# Minibinder mutations against a MaoC-like domain-containing protein

The target was a MaoC-like domain-containing protein.

Target sequence: MGVGETVKISRKFSEKDVEKRSNLTGDANPIFLSREFAREVGFDRQLIPGDLLGTIISNILGTKLPGLGTNWLKQEFRFLNPAYVGDEITGKVEITRIRPEKDLVDLKNTCIRSDGTTVLQGKSLVLVKDLQQS

Starting binder: MTIEEQAKEEYRRMQVVEEQDSSAEAPLQFAFHAVLLAYVDGESMEVHLANFKEVVEMYEKIVEEANQ

Structure prediction before any mutation:
């Protein structure tokens, strides 16, 4: 594991996925659920909720880079542009700093649409036990 | 400004931009993300819900001790 190491995961969220998220959270905002409503307010179609976009980053951090044994200390997300239901979204996580004497890793993260538009930009600070085992 | 431009601006306002240190909230956010992703994917949430509850209880203790 080293500075500049990068992992990407691509994922789509379907209308059904967003509906499940709404059922779990109680957030029934029609901008996420109604194509007709989204178009009336000026979007191409329903938007992906920000917490679902965030799950792409959390999944990378917890399962890939740094992976298992990660403890999250700080997370910042900025949502820059809309992401649409059905779009293929690519999440990317890159190590920007490692402090092995403190077991700390700094990472930057992004989510981008297939057209190259950044929809989420963030930073993570994590604690990873036994960084020197590689 | 077009209707689309106004709607995009409104979307940005609906999204929460974190401007403060969220160190105490990051474990809670990630525990929630694990529950959410498992639910959306149709996978068992049992382990993730247990972890989420444990993180909530830890956070509640921290808040209680800070108020002592």
């Amino acid at each position: 594991m080293g500075v500049g190491e990068t992992v990407k995961i691509s994922r789509k969220f379907s209308e059904k996925d967003v509906e499940k998220r709404s059922n779990l959270t109680g957030d029934a905002n029609p901008i996420f659920l109604s194509r007709e409503f989204a178009r009336e307010v000026g979007f191409d179609r329903q938007l992906i909720p920000g917490d679902l976009l965030g799950t792409i980053i959390s999944n990378i951090l917890g399962t890939k880079l740094p992976g298992l044994g990660t403890n999250w200390l700080k997370q910042e997300f900025r949502f820059l542009n809309p992401a649409y239901v059905g779009d293929e979204i690519t999440g990317k996580v890159e190590i920007t700093r490692i402090r092995p004497e403190k077991d700390l890793v700094d990472l930057k993260n992004t989510c981008i649409r297939s057209d190259g538009t950044t929809v989420l930009q963030g930073k993570s600070l994590v604690l990873v036990k036994d960084l020197q085992q590689s | 400004m077009t209707i689309e431009e106004q709607a995009k601006e409104e979307y940005r306002r609906m999204q929460v931009v974190e401007e403060q240190d969220s160190s105490a909230e990051a474990p809670l956010q990630f525990a929630f993300h694990a529950v959410l992703l498992a639910y959306v994917d149709g996978e068992s949430m049992e382990v993730h819900l247990a972890n989420f509850k444990e993180v909530v209880e830890m956070y509640e203790k921290i808040v209680e001790e800070a108020n002592q």

All structures, and all gains, losses and neutral effects reported here, were computed rather than measured.

Step 1. Predicted consequence of F30Y: preserved binding. In the binder's second helix, F30 had rested against target S58, L61, W72 and Q75. Tyrosine kept only S58 and W72, while binder I3 picked up target V41. The starting binder remained the template, the best design so far and the basis for the next step.

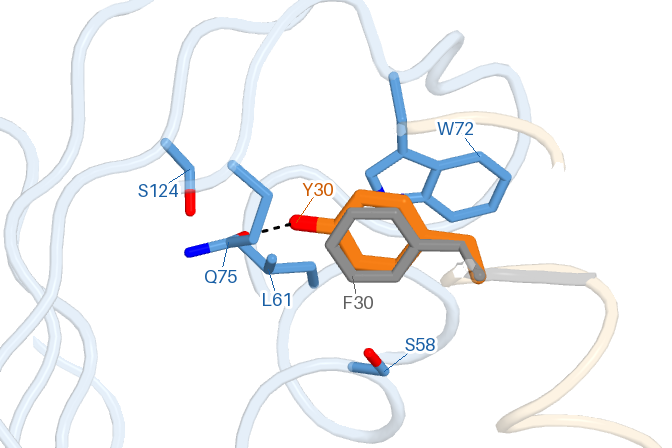
F30Y near target S58, L61, W72 and Q75, with the old side chain in gray, the new one in orange and target residues in blue. Dashes in these pictures mark polar contacts in a single prediction; some don't hold up in repeat predictions, and the text doesn't count them.

Step 2. When L37E was introduced into the template, predicted binding declined sharply. L37, in helix 2, had lain against target T55 and N59, and the variant could not be placed reliably on the target. Partly burying a carboxylate where leucine had been was probably costly.

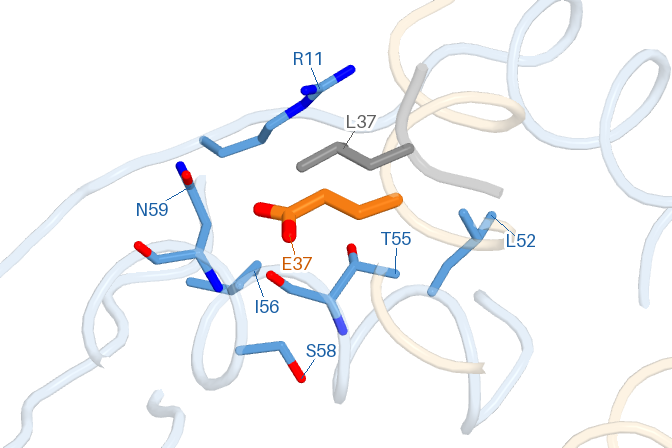
L37E laid onto the template's pose, near target R11, T55 and N59.

Step 3. The V40A variant's affinity was estimated to be far lower than the template's. V40, late in helix 2, had touched target D17 and R21 and made a backbone hydrogen bond with target K20. No dependable complex emerged with alanine, which may have been too small to fill this site.

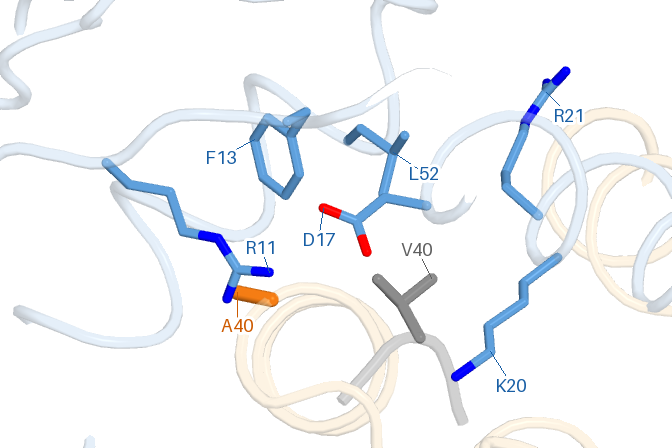
V40A laid onto the template's pose, near target D17, K20 and R21.

Step 4. A helix 1 mutation, V17A, left predicted binding about as it was. V17 had only grazed target R78 and F77, and alanine made no lasting contact, so there was apparently little to lose. Binder H33 gained target F77, but the template was unchanged.

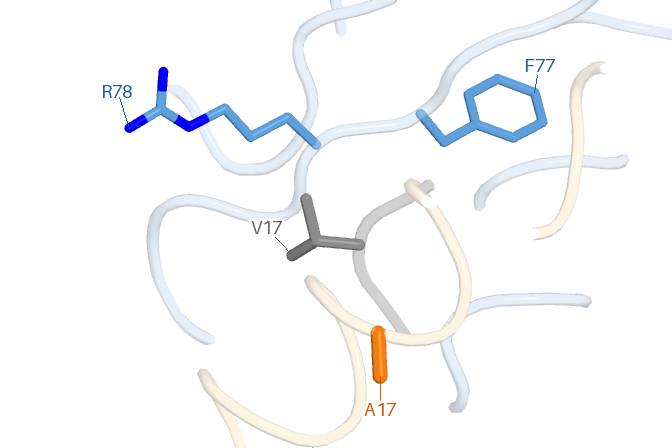
V17A near target F77 and R78.

Step 5. Consider L36R. Relative to the template, predicted affinity was greatly lowered. L36, in helix 2, had nestled among target R21, L24, D51, L52 and T55, and the variant had no well-defined binding position. A long, charged side chain probably fitted poorly among the target's leucines and beside its R21, even with D51 nearby.

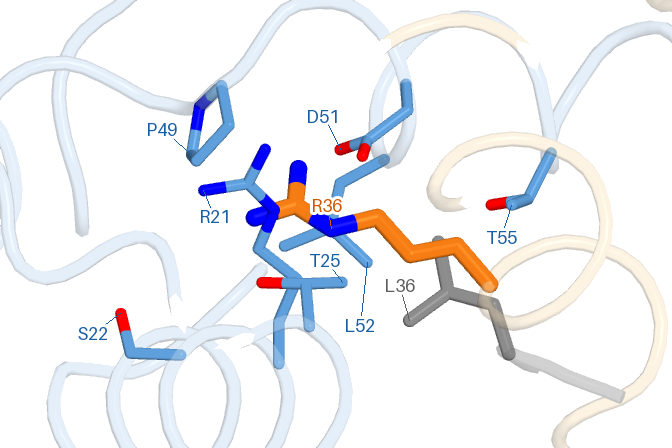
L36R laid onto the template's pose, near target R21, D51, L52 and T55.

Step 6. Predicted consequence of A7E, V16T and F30W together: weakened binding. In helix 1, A7 had touched target V41, and V16 had brushed target F77 and F79. F30 had occupied the site around target S58 and W72. The new arrangement was too uncertain to assign contacts, and the added charge, polarity and bulk could not be judged separately.

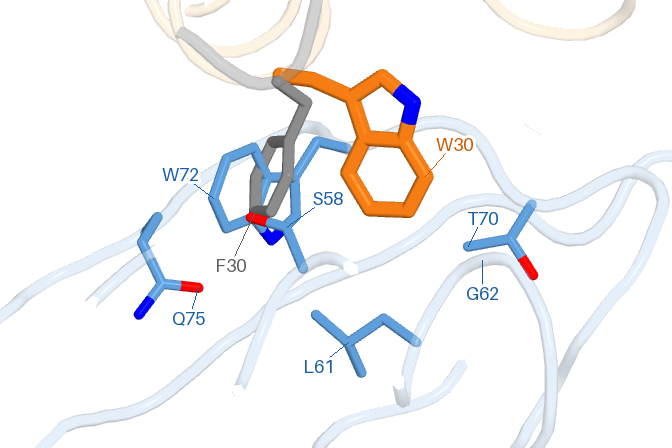
F30W near target S58, L61, W72 and Q75.

Step 7. When A7V was introduced, predicted binding improved greatly. The binder shifted on the target, and position 7 exchanged target V41 for target L24. Binder E4 also reached target L24, Y11 met target T25, and A26 added target Q75. Meanwhile, binder L36 lost target L24 and D51, and V40 lost target R21. The larger nonpolar side chain may have favored seating helix 1 against the target's leucine. This variant became the template.

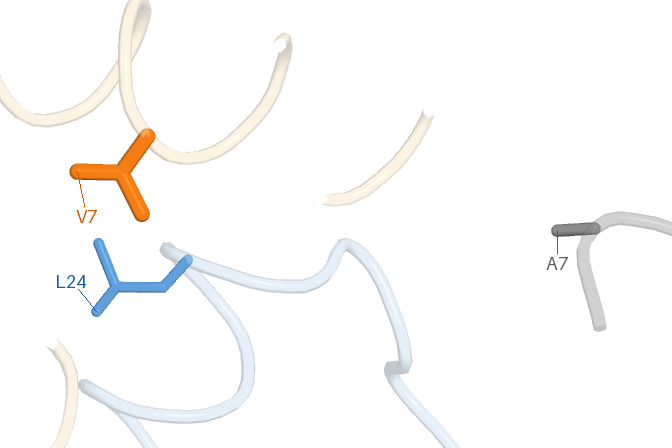
A7V beside target L24, with the old binder laid onto the new pose.

Step 8. The V17T variant's affinity was estimated to be far below the template's. Neither residue touched the target consistently, so local contacts did not explain the drop. Elsewhere, binder E4, V7 and Y11 lost their hold on target L24 and T25, while binder S23, Q29 and L36 gained target K74, W72 and L24, respectively. The effect may have been indirect, through the seating of helix 1.

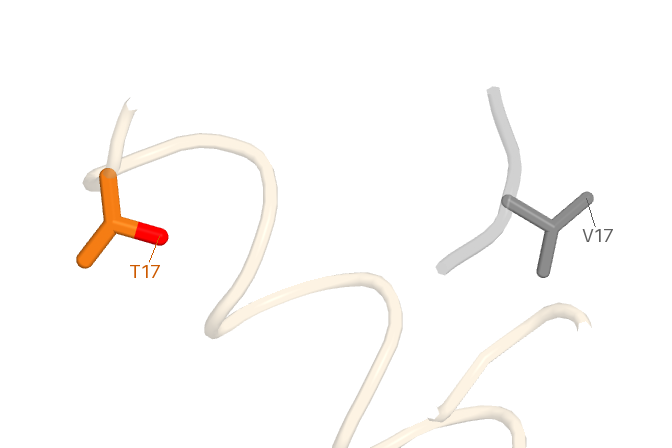
V17T, with the old binder laid onto the new pose and no target residue close enough to draw.

Step 9. A pair of helix 2 mutations, E25Y and F30H, strengthened predicted binding. E25 had only skimmed target Q75, whereas tyrosine lay against Q75 and F77. F30 had been touching target S58, G62, T70, N71 and W72; histidine both packed and hydrogen-bonded with target S58, W72 and Q75. Binder F32 gained target D51, and H33 traded target W72 for F77 and a hydrogen bond to the G54 backbone. A polar ring plausibly suited the serine and glutamine around position 30, but neither mutation was tested alone. Both were carried forward.

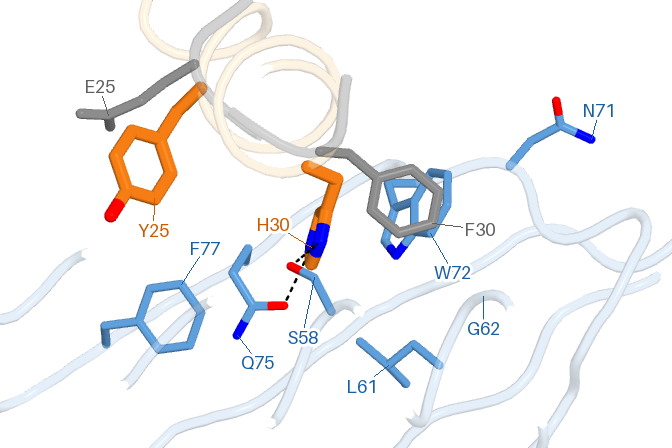
F30H and E25Y near target S58, W72, Q75 and F77.

Step 10. Consider H33P with L37V. Predicted affinity fell far below the template's. H33 had contacted target G54, T55, S58 and F77, hydrogen-bonding to S58 and the G54 backbone, but proline scarcely reached T55 and S58. Valine at 37 kept target T55 and lost N59, and binder E4 and K8 moved from target L24 toward N23. Proline may also have distorted helix 2, although its share of the loss was not isolated.

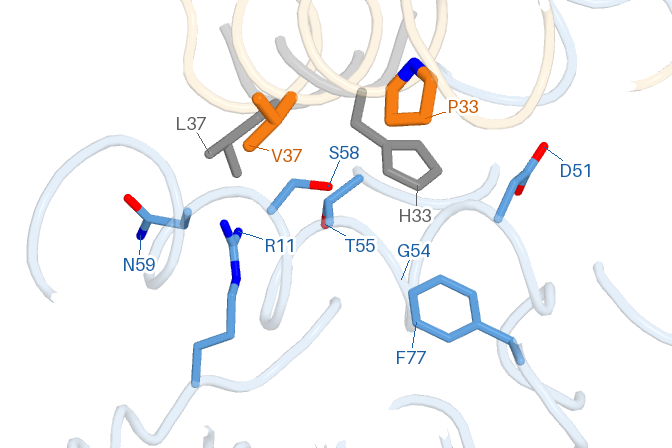
H33P and L37V near target G54, T55, S58, N59 and F77.

Step 11. Predicted consequence of S23Q, A26F and H33S, all in helix 2: weakened binding. Position 23 lost its faint contact with target L73. Phenylalanine at 26 kept target Q75 but lost W72 and K74. Serine at 33 still touched target T55 and hydrogen-bonded to S58, yet gave up G54 and F77. Binder E4 and K8 again moved toward target N23. Too much bulk at 26 or too little at 33 could have been responsible.

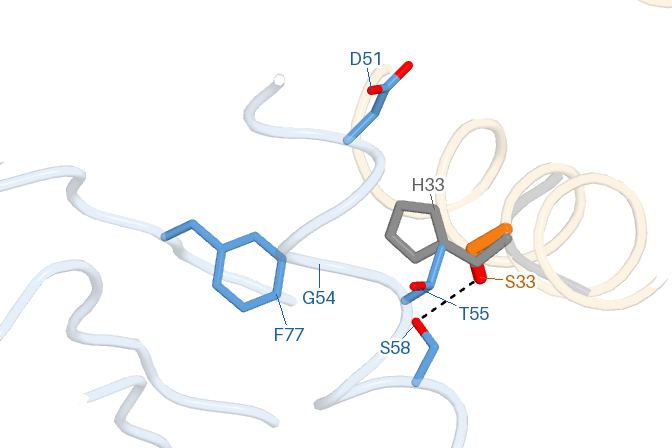
H33S near target G54, T55, S58 and F77.

Step 12. When Y11H was introduced into helix 1, predicted binding held steady. Either ring lay against target T25, suggesting that this contact did not require tyrosine. Binder H30 lost its hydrogen bond to target W72. The template was retained.

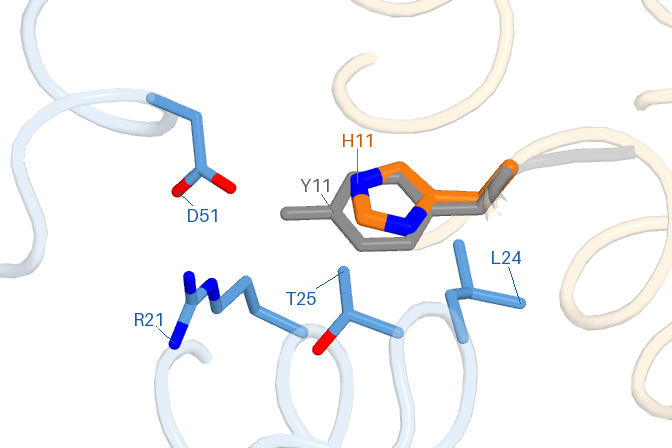
Y11H near target R21, L24, T25 and D51.

Step 13. The V40L variant's affinity was estimated to be close to the template's. Valine had packed against target D17, and the longer leucine reached F13 and K20 as well. However, backbone hydrogen bonds from binder positions 39 and 40 to target K20 disappeared, as did binder H30's packing with target Q75 and H33's bond to target G54. Gains and losses may have cancelled, and leucine was not adopted.

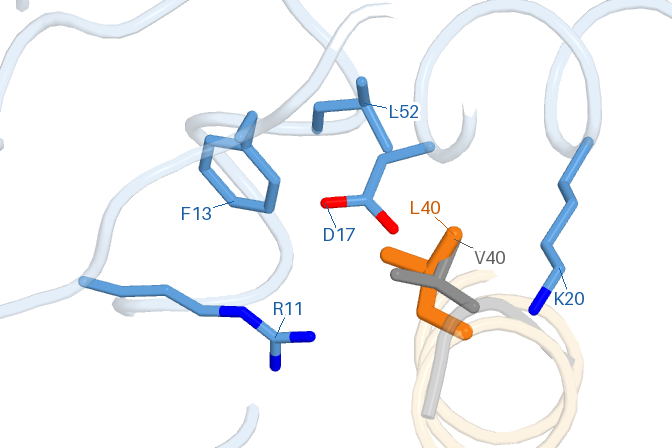
V40L near target F13, D17 and K20.

Step 14. A charge-conserving mutation in helix 1, K8R, left predicted binding essentially unchanged. K8 had touched target L24 and G26, with a hydrogen bond between its backbone and that of L24. Arginine bonded to the target's N23 backbone instead and lay along L24, T25 and G26. This appeared to be an even exchange, and the template kept lysine.

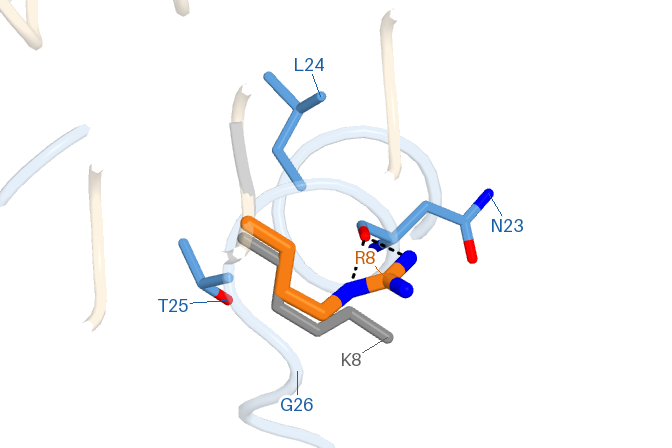
K8R near target N23, L24, T25 and G26.

Step 15. Consider F32Y, in helix 2. Predicted affinity was neither clearly raised nor lowered. The ring stayed against target T25 and D51 and added a hydrogen bond to D51. Binder K8 gained target T25, but E4 and M45 lost target L24, and Y39 lost its backbone bond with target K20. Those losses, or the cost of stripping water from the aspartate, may have offset the new bond. The template stood.

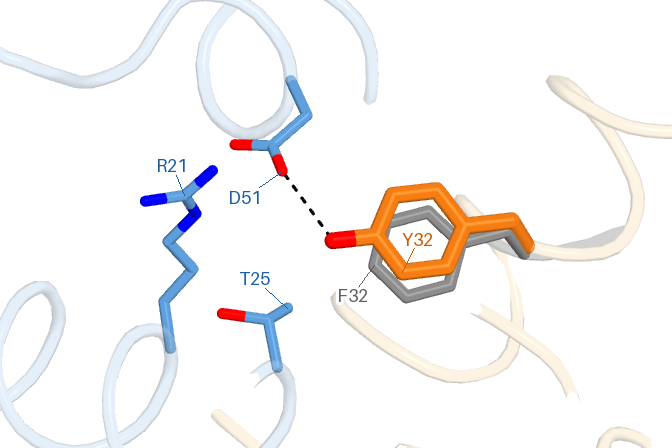
F32Y near target R21, T25 and D51.

Step 16. Predicted consequence of Y11R with V40L: preserved binding. Arginine maintained the contact with target T25 but brought a positive charge close to target R21. Leucine touched target F13, D17 and K20, this time keeping the backbone bond. Binder K8 gained target T25 while losing G26 and its bond with L24, and binder H30 lost its bond to target W72. Any repulsion seemed mild or compensated. Neither mutation was kept.

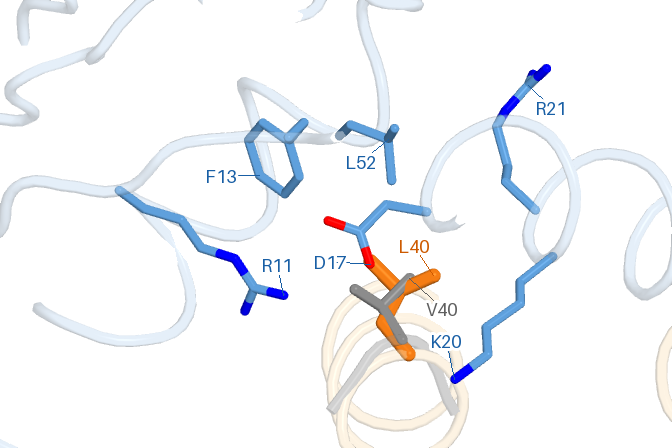
V40L near target F13, D17, K20 and R21.

Step 17. When K8R and Y39F were introduced, predicted binding held steady. Arginine again bonded to the target's N23 backbone and touched L24. Phenylalanine at 39, in helix 2, reproduced tyrosine's packing against target K20 and L24 and its backbone bond with K20, so the hydroxyl appeared dispensable. The template did not change.

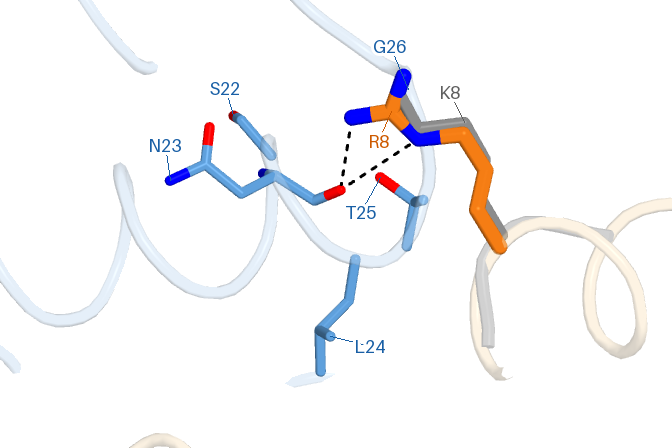
K8R near target N23, L24, T25 and G26.

Step 18. The affinity of the variant carrying K8L, Y11H and Y39H was estimated to be higher than the template's. Leucine at 8 settled against target T25, replacing lysine's contacts with target L24 and G26. H11 kept target T25, and H39 kept tyrosine's contacts with target K20 and L24. Binder H30 and V40 lost hydrogen bonds with target W72 and K20, respectively, and F32 lost target D51. These contacts did not account for the gain. Y11H alone had been neutral, which pointed to the other mutations or the combination. All three entered the template.

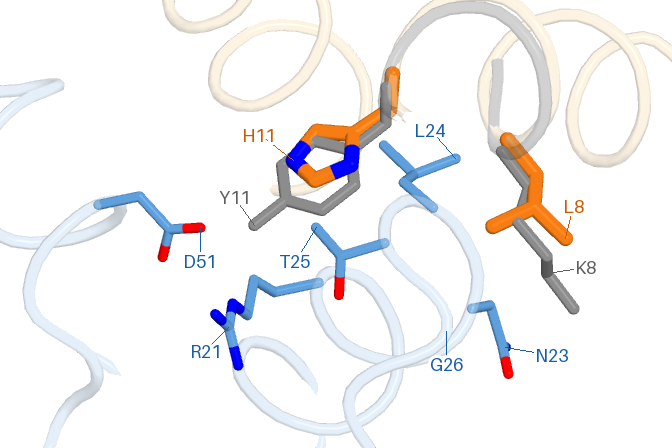
K8L and Y11H near target L24, T25 and G26.

Step 19. A triple mutation in helix 2, Y25Q, H30I and V40N, greatly weakened predicted binding. Y25 had leaned on target Q75, H30 had hydrogen-bonded to target S58 and Q75, and V40 had touched target F13 and D17. No trustworthy placement was found for the variant. Isoleucine's lack of side-chain hydrogen bonds, the missing ring at 25 and the polar amide at 40 could each have contributed. None was kept.

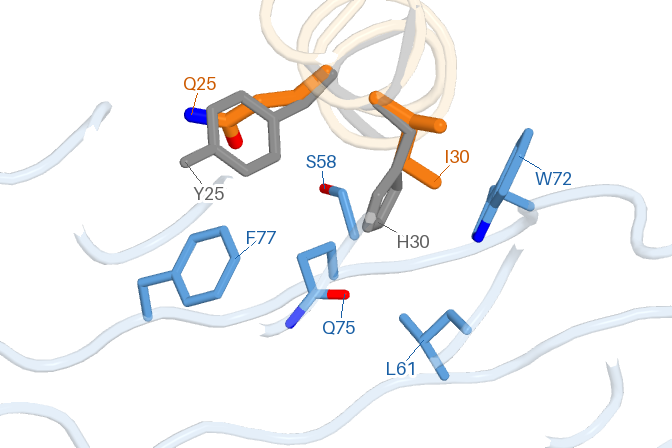
H30I and Y25Q laid onto the template's pose, near target S58, W72, Q75 and F77.

The best design came from step 18 and carried A7V, K8L, Y11H, E25Y, F30H and Y39H. It was predicted to bind far better than the starting binder, and its interface was modelled with confidence.

Final binder: MTIEEQVLEEHRRMQVVEEQDSSAYAPLQHAFHAVLLAHVDGESMEVHLANFKEVVEMYEKIVEEANQ

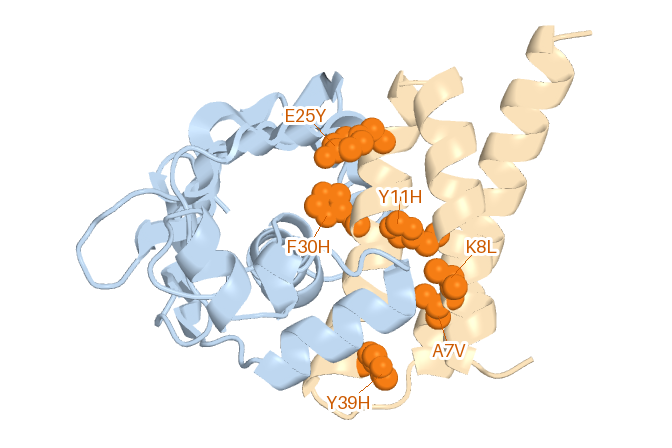
The final complex, with the target in pale blue, the binder in pale orange and side chains that differ from the start as orange spheres.

Overall, the predictions favored an interface carried by helix 2, with helix 1 seated on target L24 and T25. Valine at binder position 7, against target L24, gave the only gain traced to a single mutation. Along helix 2, the favored design paired tyrosine at 25 with histidine at 30 around target S58, W72 and Q75. It kept a small residue at 26, a hydrogen-bonding histidine at 33 against target G54, T55, S58 and F77, and leucines at 36 and 37 around target T55. Valine or leucine served at 40, beside target F13 and D17. Binder D41 formed a salt bridge with target R11 but was never varied.

Binder positions 8, 11, 32 and 39 were more tolerant, although only rings were tried at 32 and 39, and an added hydrogen bond did not ensure a gain. The predictions argued against charge at 36 or 37, alanine at 40, and threonine at 17 despite its lack of steady target contact. Less certainly, because they came with other mutations, they also disfavored proline or serine at 33, phenylalanine at 26, tryptophan or isoleucine at 30, and asparagine at 40.